Shaping a Minibinder Against a DUF2288 Protein

A tryptophan on a β-strand was the landmark of this site on a DUF2288 domain-containing protein from Pseudomonadota. Around it lay a glycine-containing loop and a helical, largely nonpolar surface edged by acidic residues. The structures and effects described here are plausible predictions from a model, unverified by measurement.

Target sequence: MTEKAGGAELREKLNGETAKLPWSELQRHFANGAIIKVTVANDLVDVAVAMAQDDTAVIAAGMEAGTIVRASEEDARQWEQNGQSLWAVVVAPWVLVQEVVEH

Starting minibinder, 80 residues: SKEKEKALKEYDKIFDEMEKAKSLEERLKALEKFLKLYRKVHGGKDPSSQILAKLKAIVKNGGKMSPTTRVILKFWLRNQ

Here is the predicted structure of the unmutated complex.
Amino acid sequence: MTEKAGGAELREKLNGETAKLPWSELQRHFANGAIIKVTVANDLVDVAVAMAQDDTAVIAAGMEAGTIVRASEEDARQWEQNGQSLWAVVVAPWVLVQEVVEH
Amino acid sequence: SKEKEKALKEYDKIFDEMEKAKSLEERLKALEKFLKLYRKVHGGKDPSSQILAKLKAIVKNGGKMSPTTRVILKFWLRNQ
Repeated sequence: MTEKAGGAELREKLNGETAKLPWSELQRHFANGAIIKVTVANDLVDVAVAMAQDDTAVIAAGMEAGTIVRASEEDARQWEQNGQSLWAVVVAPWVLVQEVVEH
Repeated sequence: SKEKEKALKEYDKIFDEMEKAKSLEERLKALEKFLKLYRKVHGGKDPSSQILAKLKAIVKNGGKMSPTTRVILKFWLRNQ
């Protein structure tokens, strides 16, 4: 099944491209409006796959629910102040990020 | 903000113009239409530098916009 195989290969690729980065590495992308925040309610790589496949229903539902959102000025301030590490993966022209929660 | 909701349909048409445009000049004319509409429905205010940067990048790269990028931009504009 090419569709399922293509999706699994894409997920594996995007998972491999996901990196843990400090906010300082991502600030320029925020200035360009490219940062999409994925809250911990979602799997970052699953959202990246949906975006890369142009699954507009999944993306729209996440935005309606507030679990996929454009990074805010407040996010940027807090990430700067806290030296926040973020999981990041690129699905051009967007950079999807998720806060690293460390205890 | 019934006026802002009507603008969302017009933004779609402007985005279509950007994608169909055959030259940078035509894409810049579509961007100017966007700015005029945005100012009309936002009391003369310009869009944020982030919105402008994203739209300028799309214009420079041939006006192409994926379906999910269009969804994201429309949600962004709806919340302005």

The binder approached the loop with its third helix and the nonpolar surface with its fourth, and both helices reached target Trp94. Each round altered the best binder so far, called the reference, and was compared with it.

In round 1, the Trp76→Thr variant was predicted to perform worse than the reference. The binder's indole had lain against target Gly33, Arg70 and Trp94, whereas threonine reached only Arg70. Binder Ile72 gained contact with that arginine, but apparently could not make up for the missing ring.

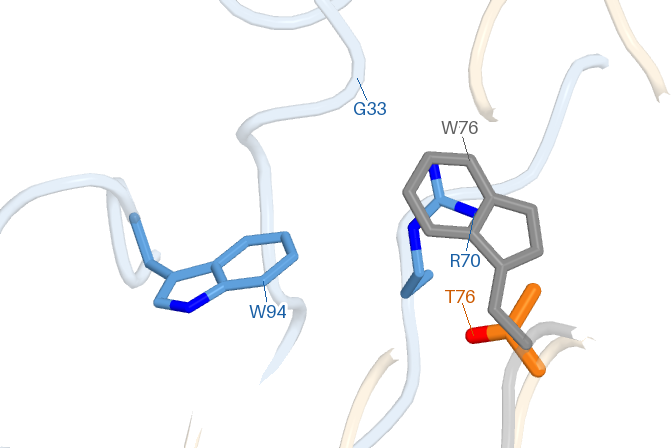
Trp76→Thr beside target Gly33, Arg70 and Trp94, with the old side chain gray, the new one orange and target residues blue. Throughout, dashed lines are the polar contacts of just the one model drawn; some don't hold up in repeat predictions, and the text doesn't count them.

Round 2 introduced Phe75→Lys, which was computed to be strongly unfavorable. Phenylalanine had covered target Ala60, Met63 and Glu64. Lysine left Ala60 and formed a salt bridge with Glu64, while binder Arg78 lost its own. The binder thus seemed to give up nonpolar cover merely to exchange one ion pair for another.

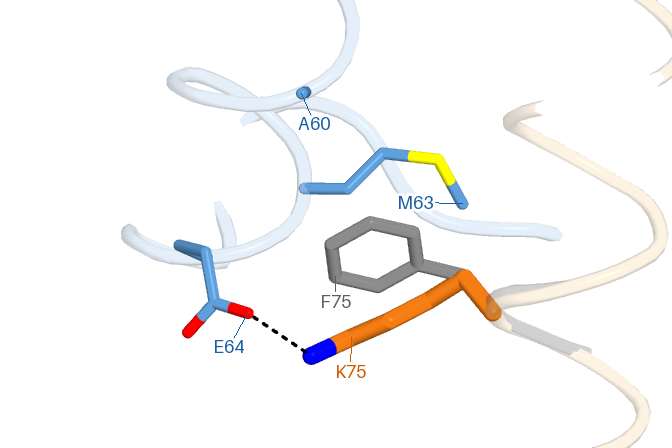
Phe75→Lys beside target Ala60, Met63 and Glu64.

With Ser66→Ala + Thr68→Ser in round 3, binding was expected to be poorer. Either residue at binder position 66 only grazed target Asp54. Ser68 still hydrogen-bonded to Asp54 but, lacking threonine's methyl group, lost the packing against target Met51, Thr56 and Ile59. That was the likelier cause, although the substitutions were not separated.

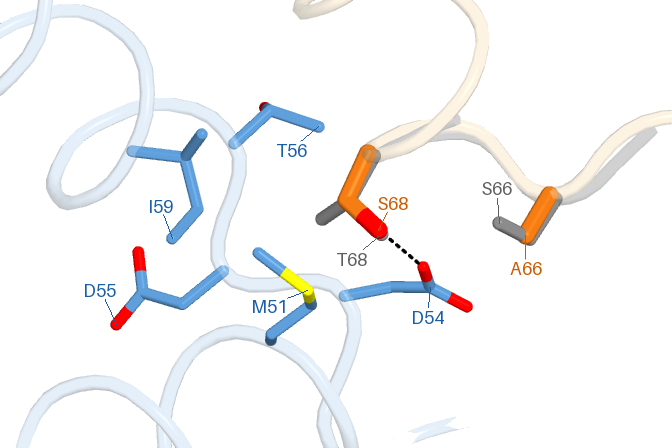
Thr68→Ser + Ser66→Ala near target Met51, Asp54, Thr56 and Ile59.

In round 4, Gln50→Glu + Ala53→Val + Phe75→Leu diminished predicted affinity sharply. Glutamate lost glutamine's hydrogen bond to the target Phe30 backbone and brought a negative charge near target Glu73. Valine kept the contact with target Asn32, but leucine fell short of target Glu64. Both repulsion and reduced packing may have contributed.

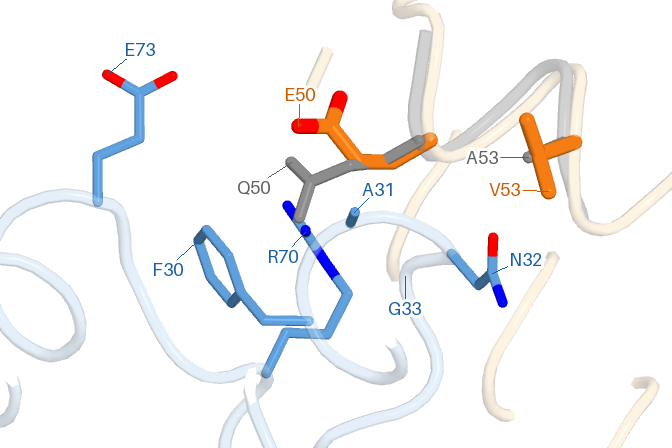
Gln50→Glu + Ala53→Val near target Phe30, Asn32 and Glu73.

Swapping in Pro67→Gly in round 5 gave a stronger predicted binder, which became the reference. Proline had rested against target Asp54. Glycine, which has the backbone NH that proline lacks, hydrogen-bonded to it, as did the backbone of binder Thr68. Acidic side chains often accept such bonds at the start of a helix, though these need not have caused the gain.

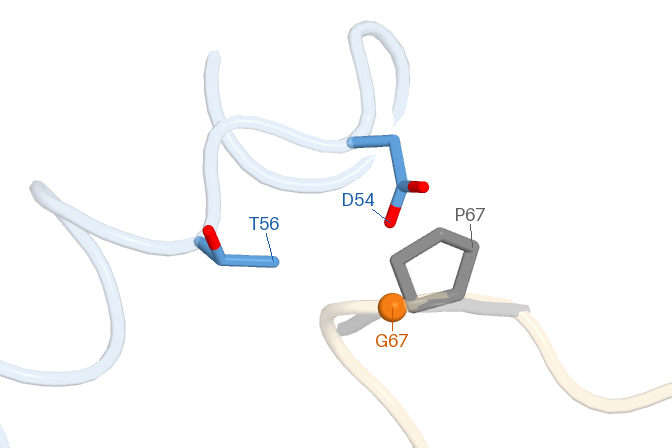
Pro67→Gly beside target Asp54 and Thr56.

In round 6, Ser66→Asn + Thr68→Val + Trp76→Met fell below the reference in the model. Asn66 gained contact with target Asp54. Val68 kept most of threonine's packing but lost the hydroxyl bond to Asp54 and the contact with target Asp55. Met76, like threonine before it, reached only target Arg70, again suggesting a need for the broad ring.

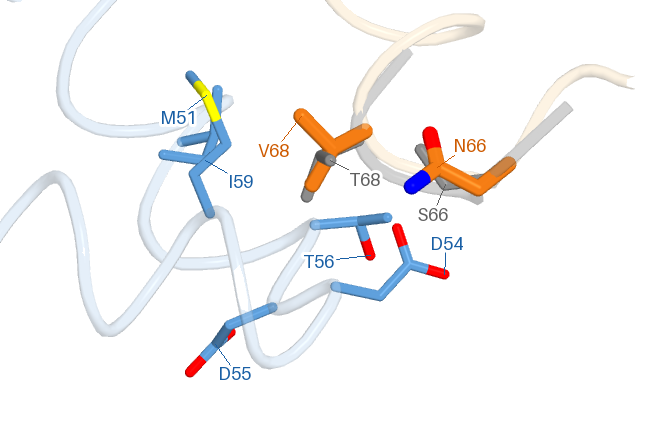
Thr68→Val + Ser66→Asn near target Met51, Asp54 and Asp55.

Round 7 combined Lys54→Ile + Thr68→Val, a pairing predicted to be favorable, and both were carried forward. The binder's lysine had touched target Trp94 and hydrogen-bonded to the target Pro93 backbone. Isoleucine gave up that bond but fitted against target Gly33, Ala34 and Trp94. Since valine again removed a hydrogen bond, the added nonpolar contact was the more plausible source of the gain.

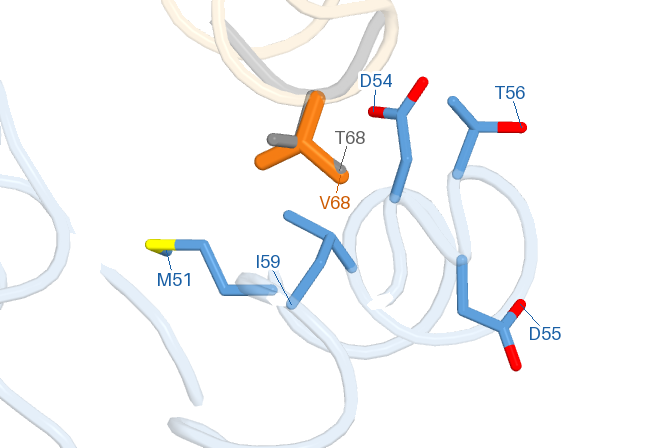
Thr68→Val near target Met51, Asp54, Thr56 and Ile59.

With Gln50→Asn + Ile54→Leu + Val68→Asp in round 8, expected binding was far poorer. The model could not place this binder reliably, so no new contacts could be read. In the earlier geometry, aspartate would have put a charge against target Met51 and Ile59 and beside target Asp54, a likely liability that could not be separated from the other changes.

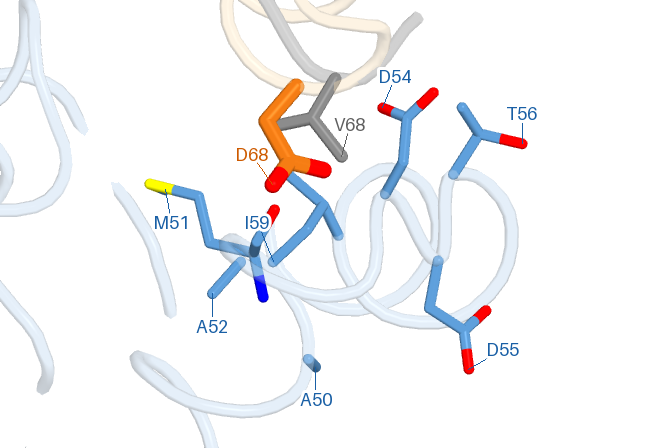
Val68→Asp laid onto the earlier design's pose, near target Met51, Asp54 and Ile59.

In round 9, Ala57→Ser left predicted affinity intact. Neither side chain made lasting contact with the target, so the added hydroxyl presumably had nothing to engage there. The reference stood.

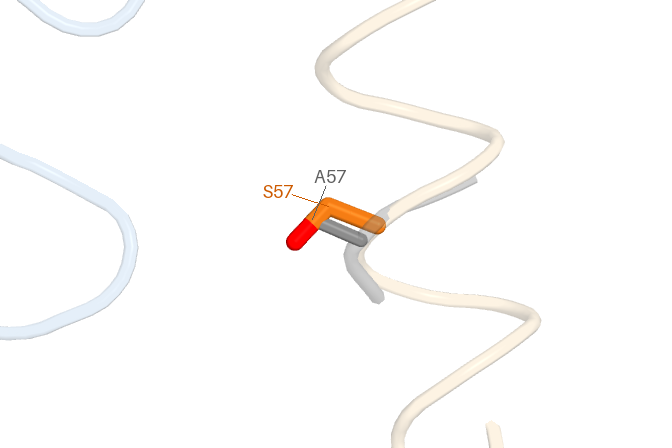
Ala57→Ser, with no target residue close enough to be drawn.

Swapping in Gly67→Lys in round 10 left an about equally good binder in the model. Lysine preserved the backbone bond to target Asp54 and added packing against it, while binder Val68 and Ile72 reached target Asp55 and Ile59, respectively. These additions brought no evident benefit, and glycine stayed.

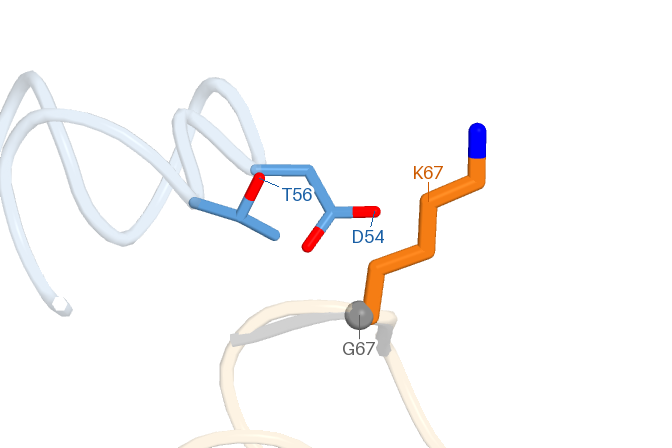
Gly67→Lys beside target Asp54 and Thr56.

In round 11, the Ser49→Pro + Ile51→Leu + Val68→Thr variant was predicted to outperform the reference and replaced it. Binder positions 49 and 51 had no persistent target contact before or after. Threonine restored the hydroxyl bond to target Asp54 and the contact with Asp55, while binder Trp76 slipped off target Gly33. The recovered bond offered one explanation, but the other substitutions could have acted through the binder's own fold.

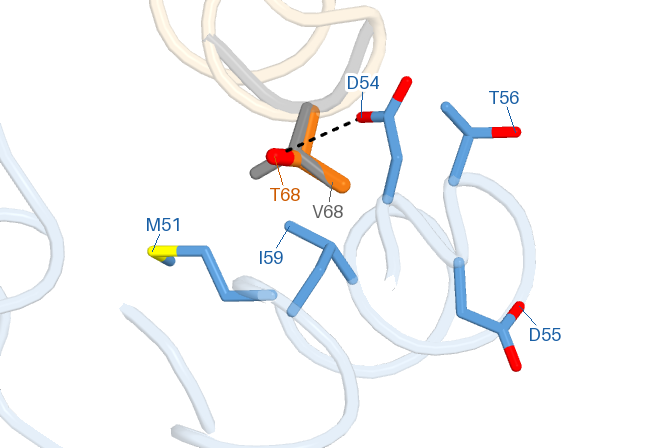
Val68→Thr near target Met51, Asp54, Asp55 and Ile59.

Round 12 brought Ile54→Ala + Gly67→Pro + Val71→Tyr, computed to be unfavorable. Ala54 made a backbone bond with target Asn32 but abandoned Gly33, Ala34 and Trp94. Binder residues 67 and 68 lost their hydrogen bonds to target Asp54, and binder Gln50 switched from target Phe30 to Glu73. Tyr71 left target Thr56 for Met63 and a bond to Glu64. With so much rearranged, no single cause could be assigned.

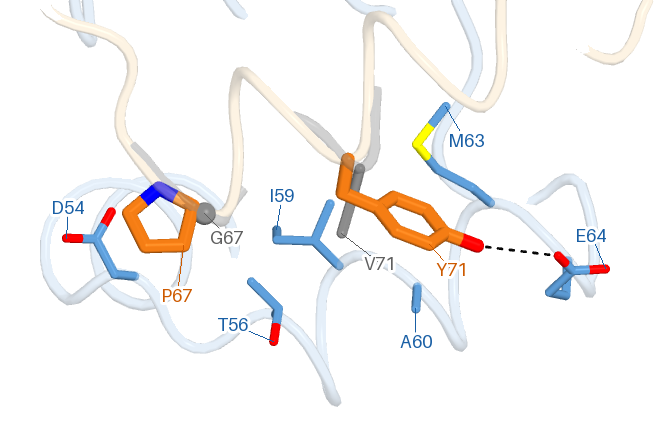
Val71→Tyr + Gly67→Pro near target Asp54, Met63 and Glu64.

With Val71→Glu + Ile72→Val in round 13, binding was expected to be comparable, and neither was kept. Glu71 retained target Thr56 but lost Ala60, and Val72 met the same target residues as isoleucine had: Ile36, Met63 and Trp94. Tolerance of a charge suggested that binder position 71 was partly exposed.

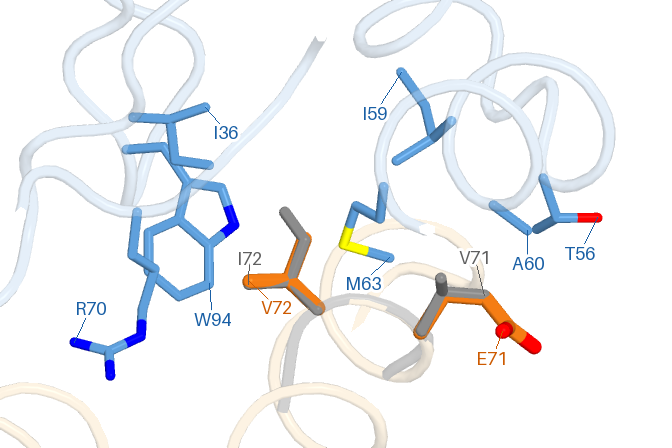
Ile72→Val + Val71→Glu near target Ile36, Thr56, Met63 and Trp94.

In round 14, Thr69→Glu + Val71→Ala lowered predicted affinity steeply. Glu69 lay against target Pro93 and Trp94 without threonine's hydrogen bond to the latter. Ala71 lost target Thr56 and Ala60 and only brushed Met63. Binder Trp76 also left Trp94, and binder Gln50 again traded Phe30 for Glu73, so the damage appeared to spread across the interface.

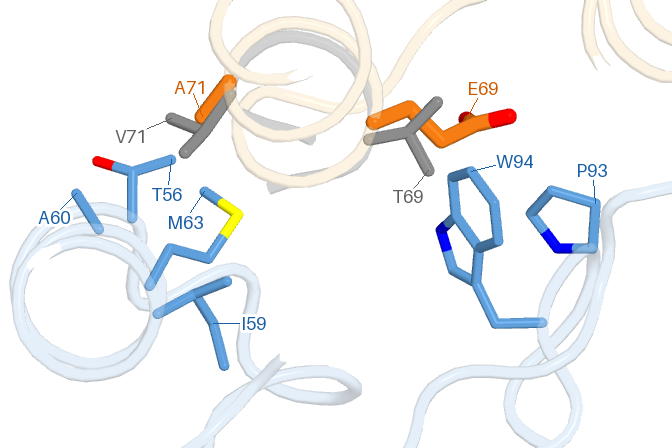
Thr69→Glu + Val71→Ala near target Thr56, Ala60, Pro93 and Trp94.

Swapping in Gln50→Glu + Ile54→Ala + Thr68→Val in round 15 produced a weaker predicted binder. Glu50 touched target Ala31 and Gly33 but lost the Phe30 backbone bond, and Val68 lacked the hydroxyl for target Asp54. Both Ala54 and binder Trp76 lost contact with target Trp94. Each substitution removed an interaction, and the cost may have been shared.

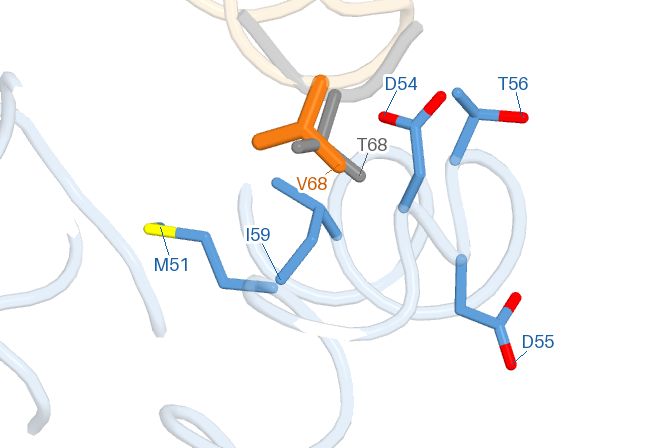
Thr68→Val near target Met51, Asp54 and Asp55.

In round 16, Gln50→Trp + Ala53→Ser + Val71→Met performed far worse than the reference in the model. Trp50 reached target Arg70 but forfeited the Phe30 bond, Ser53 stayed on target Asn32, and Met71 added target Ile59. Meanwhile binder Thr68 lost target Met51 and Asp55, and binder Ile72 exchanged target Ile36 for Ile59. The larger side chains may have shifted the fourth helix.

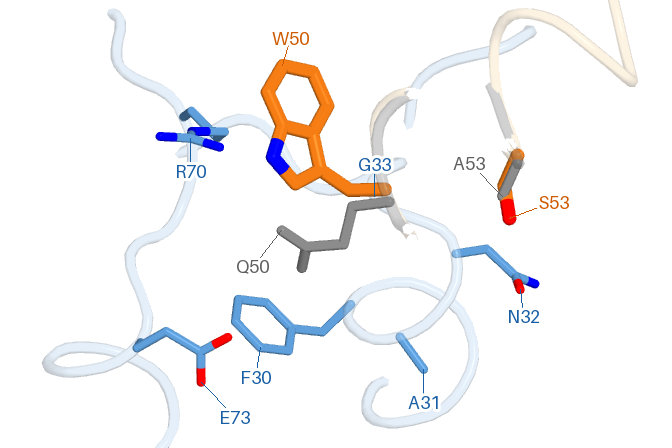
Gln50→Trp + Ala53→Ser near target Phe30, Asn32 and Arg70.

Round 17 made the single substitution Ile54→Thr, predicted to be unfavorable. Threonine kept target Trp94 and hydrogen-bonded to the target Asn32 backbone, but lost Gly33 and Ala34. As with lysine at this binder position, a polar bond seemed worth less than isoleucine's nonpolar fit against the loop.

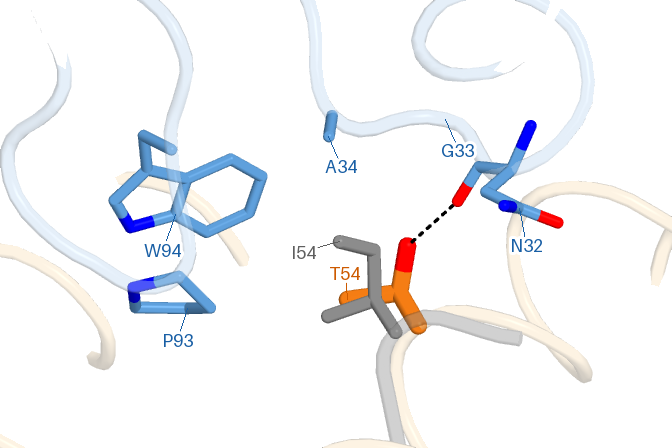
Ile54→Thr beside target Asn32, Gly33, Ala34 and Trp94.

With Ala53→Phe + Gly67→Tyr in round 18, expected binding was comparable, and the reference remained. Phe53 met only target Asn32, as alanine had, while Tyr67 kept the backbone bond to target Asp54 and leaned against it. Binder Gln50 and Ile72 picked up target Asn32 and Met51, respectively. Both rings were probably too peripheral to matter.

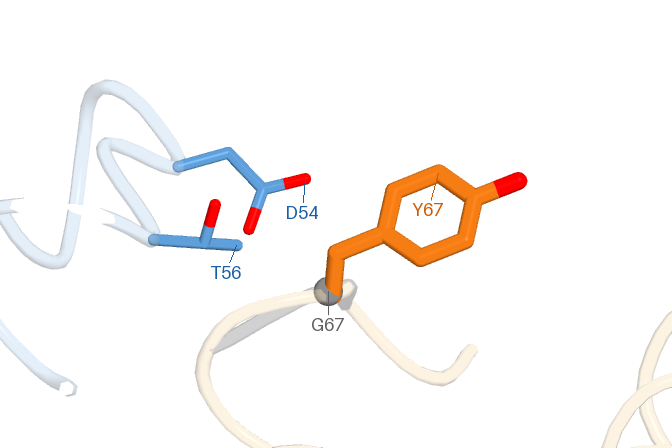
Gly67→Tyr beside target Asp54 and Thr56.

In round 19, Gly67→Pro left predicted affinity about the same and was not kept. Binder residues 67 and 68 lost their hydrogen bonds to target Asp54. However, Thr68 bonded to the target Met51 backbone, and binder Ile72 and Leu73 gained target Ile59 and Trp94, respectively. These contacts may have compensated, showing that glycine's advantage in round 5 depended on context.

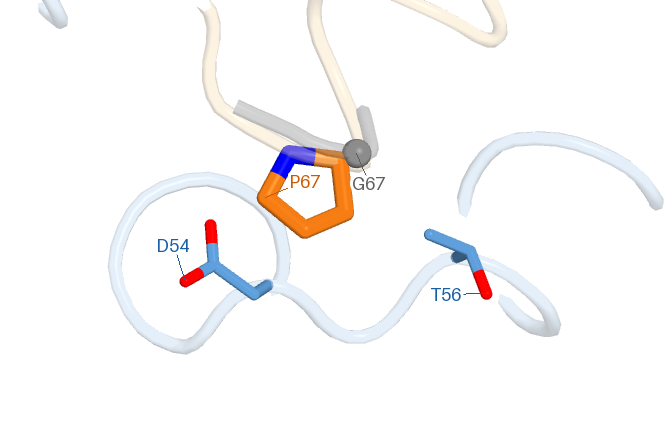
Gly67→Pro beside target Asp54 and Thr56.

The best design overall was that of round 11, carrying Ser49→Pro + Ile51→Leu + Lys54→Ile + Pro67→Gly, with Thr68 restored. It was predicted to be far better than the starting binder, and its interface was modelled with confidence.

Final sequence: SKEKEKALKEYDKIFDEMEKAKSLEERLKALEKFLKLYRKVHGGKDPSPQLLAILKAIVKNGGKMSGTTRVILKFWLRNQ

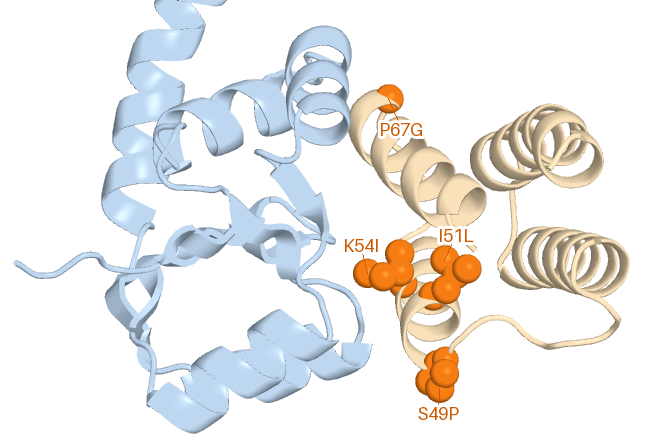
The whole final complex, with the target pale blue, the binder pale orange and side chains that differ from the start as orange spheres.

The predictions favored nonpolar cover around target Trp94 and Met63, supplied by binder Ile54 against the loop, a large aromatic at 76, phenylalanine at 75 and a branched aliphatic residue at 72. They also favored threonine at binder position 68, whose methyl group and hydroxyl suited the junction of target Met51, Ile59 and Asp54, although valine was workable. Binder Gln50, Thr69 and Arg78 provided polar links to the target's Phe30 backbone, Trp94 and Glu64, though none was substituted alone.

Binder positions 53, 57 and 67 were permissive, and 71 accepted glutamate in one combination. The predictions argued against shrinking Trp76, placing a polar residue at 54 or putting lysine at 75. Less certainly, because these came with other changes, they disfavored alanine at 54 or 71, serine at 68, replacing Gln50, and acidic side chains at 68 or 69.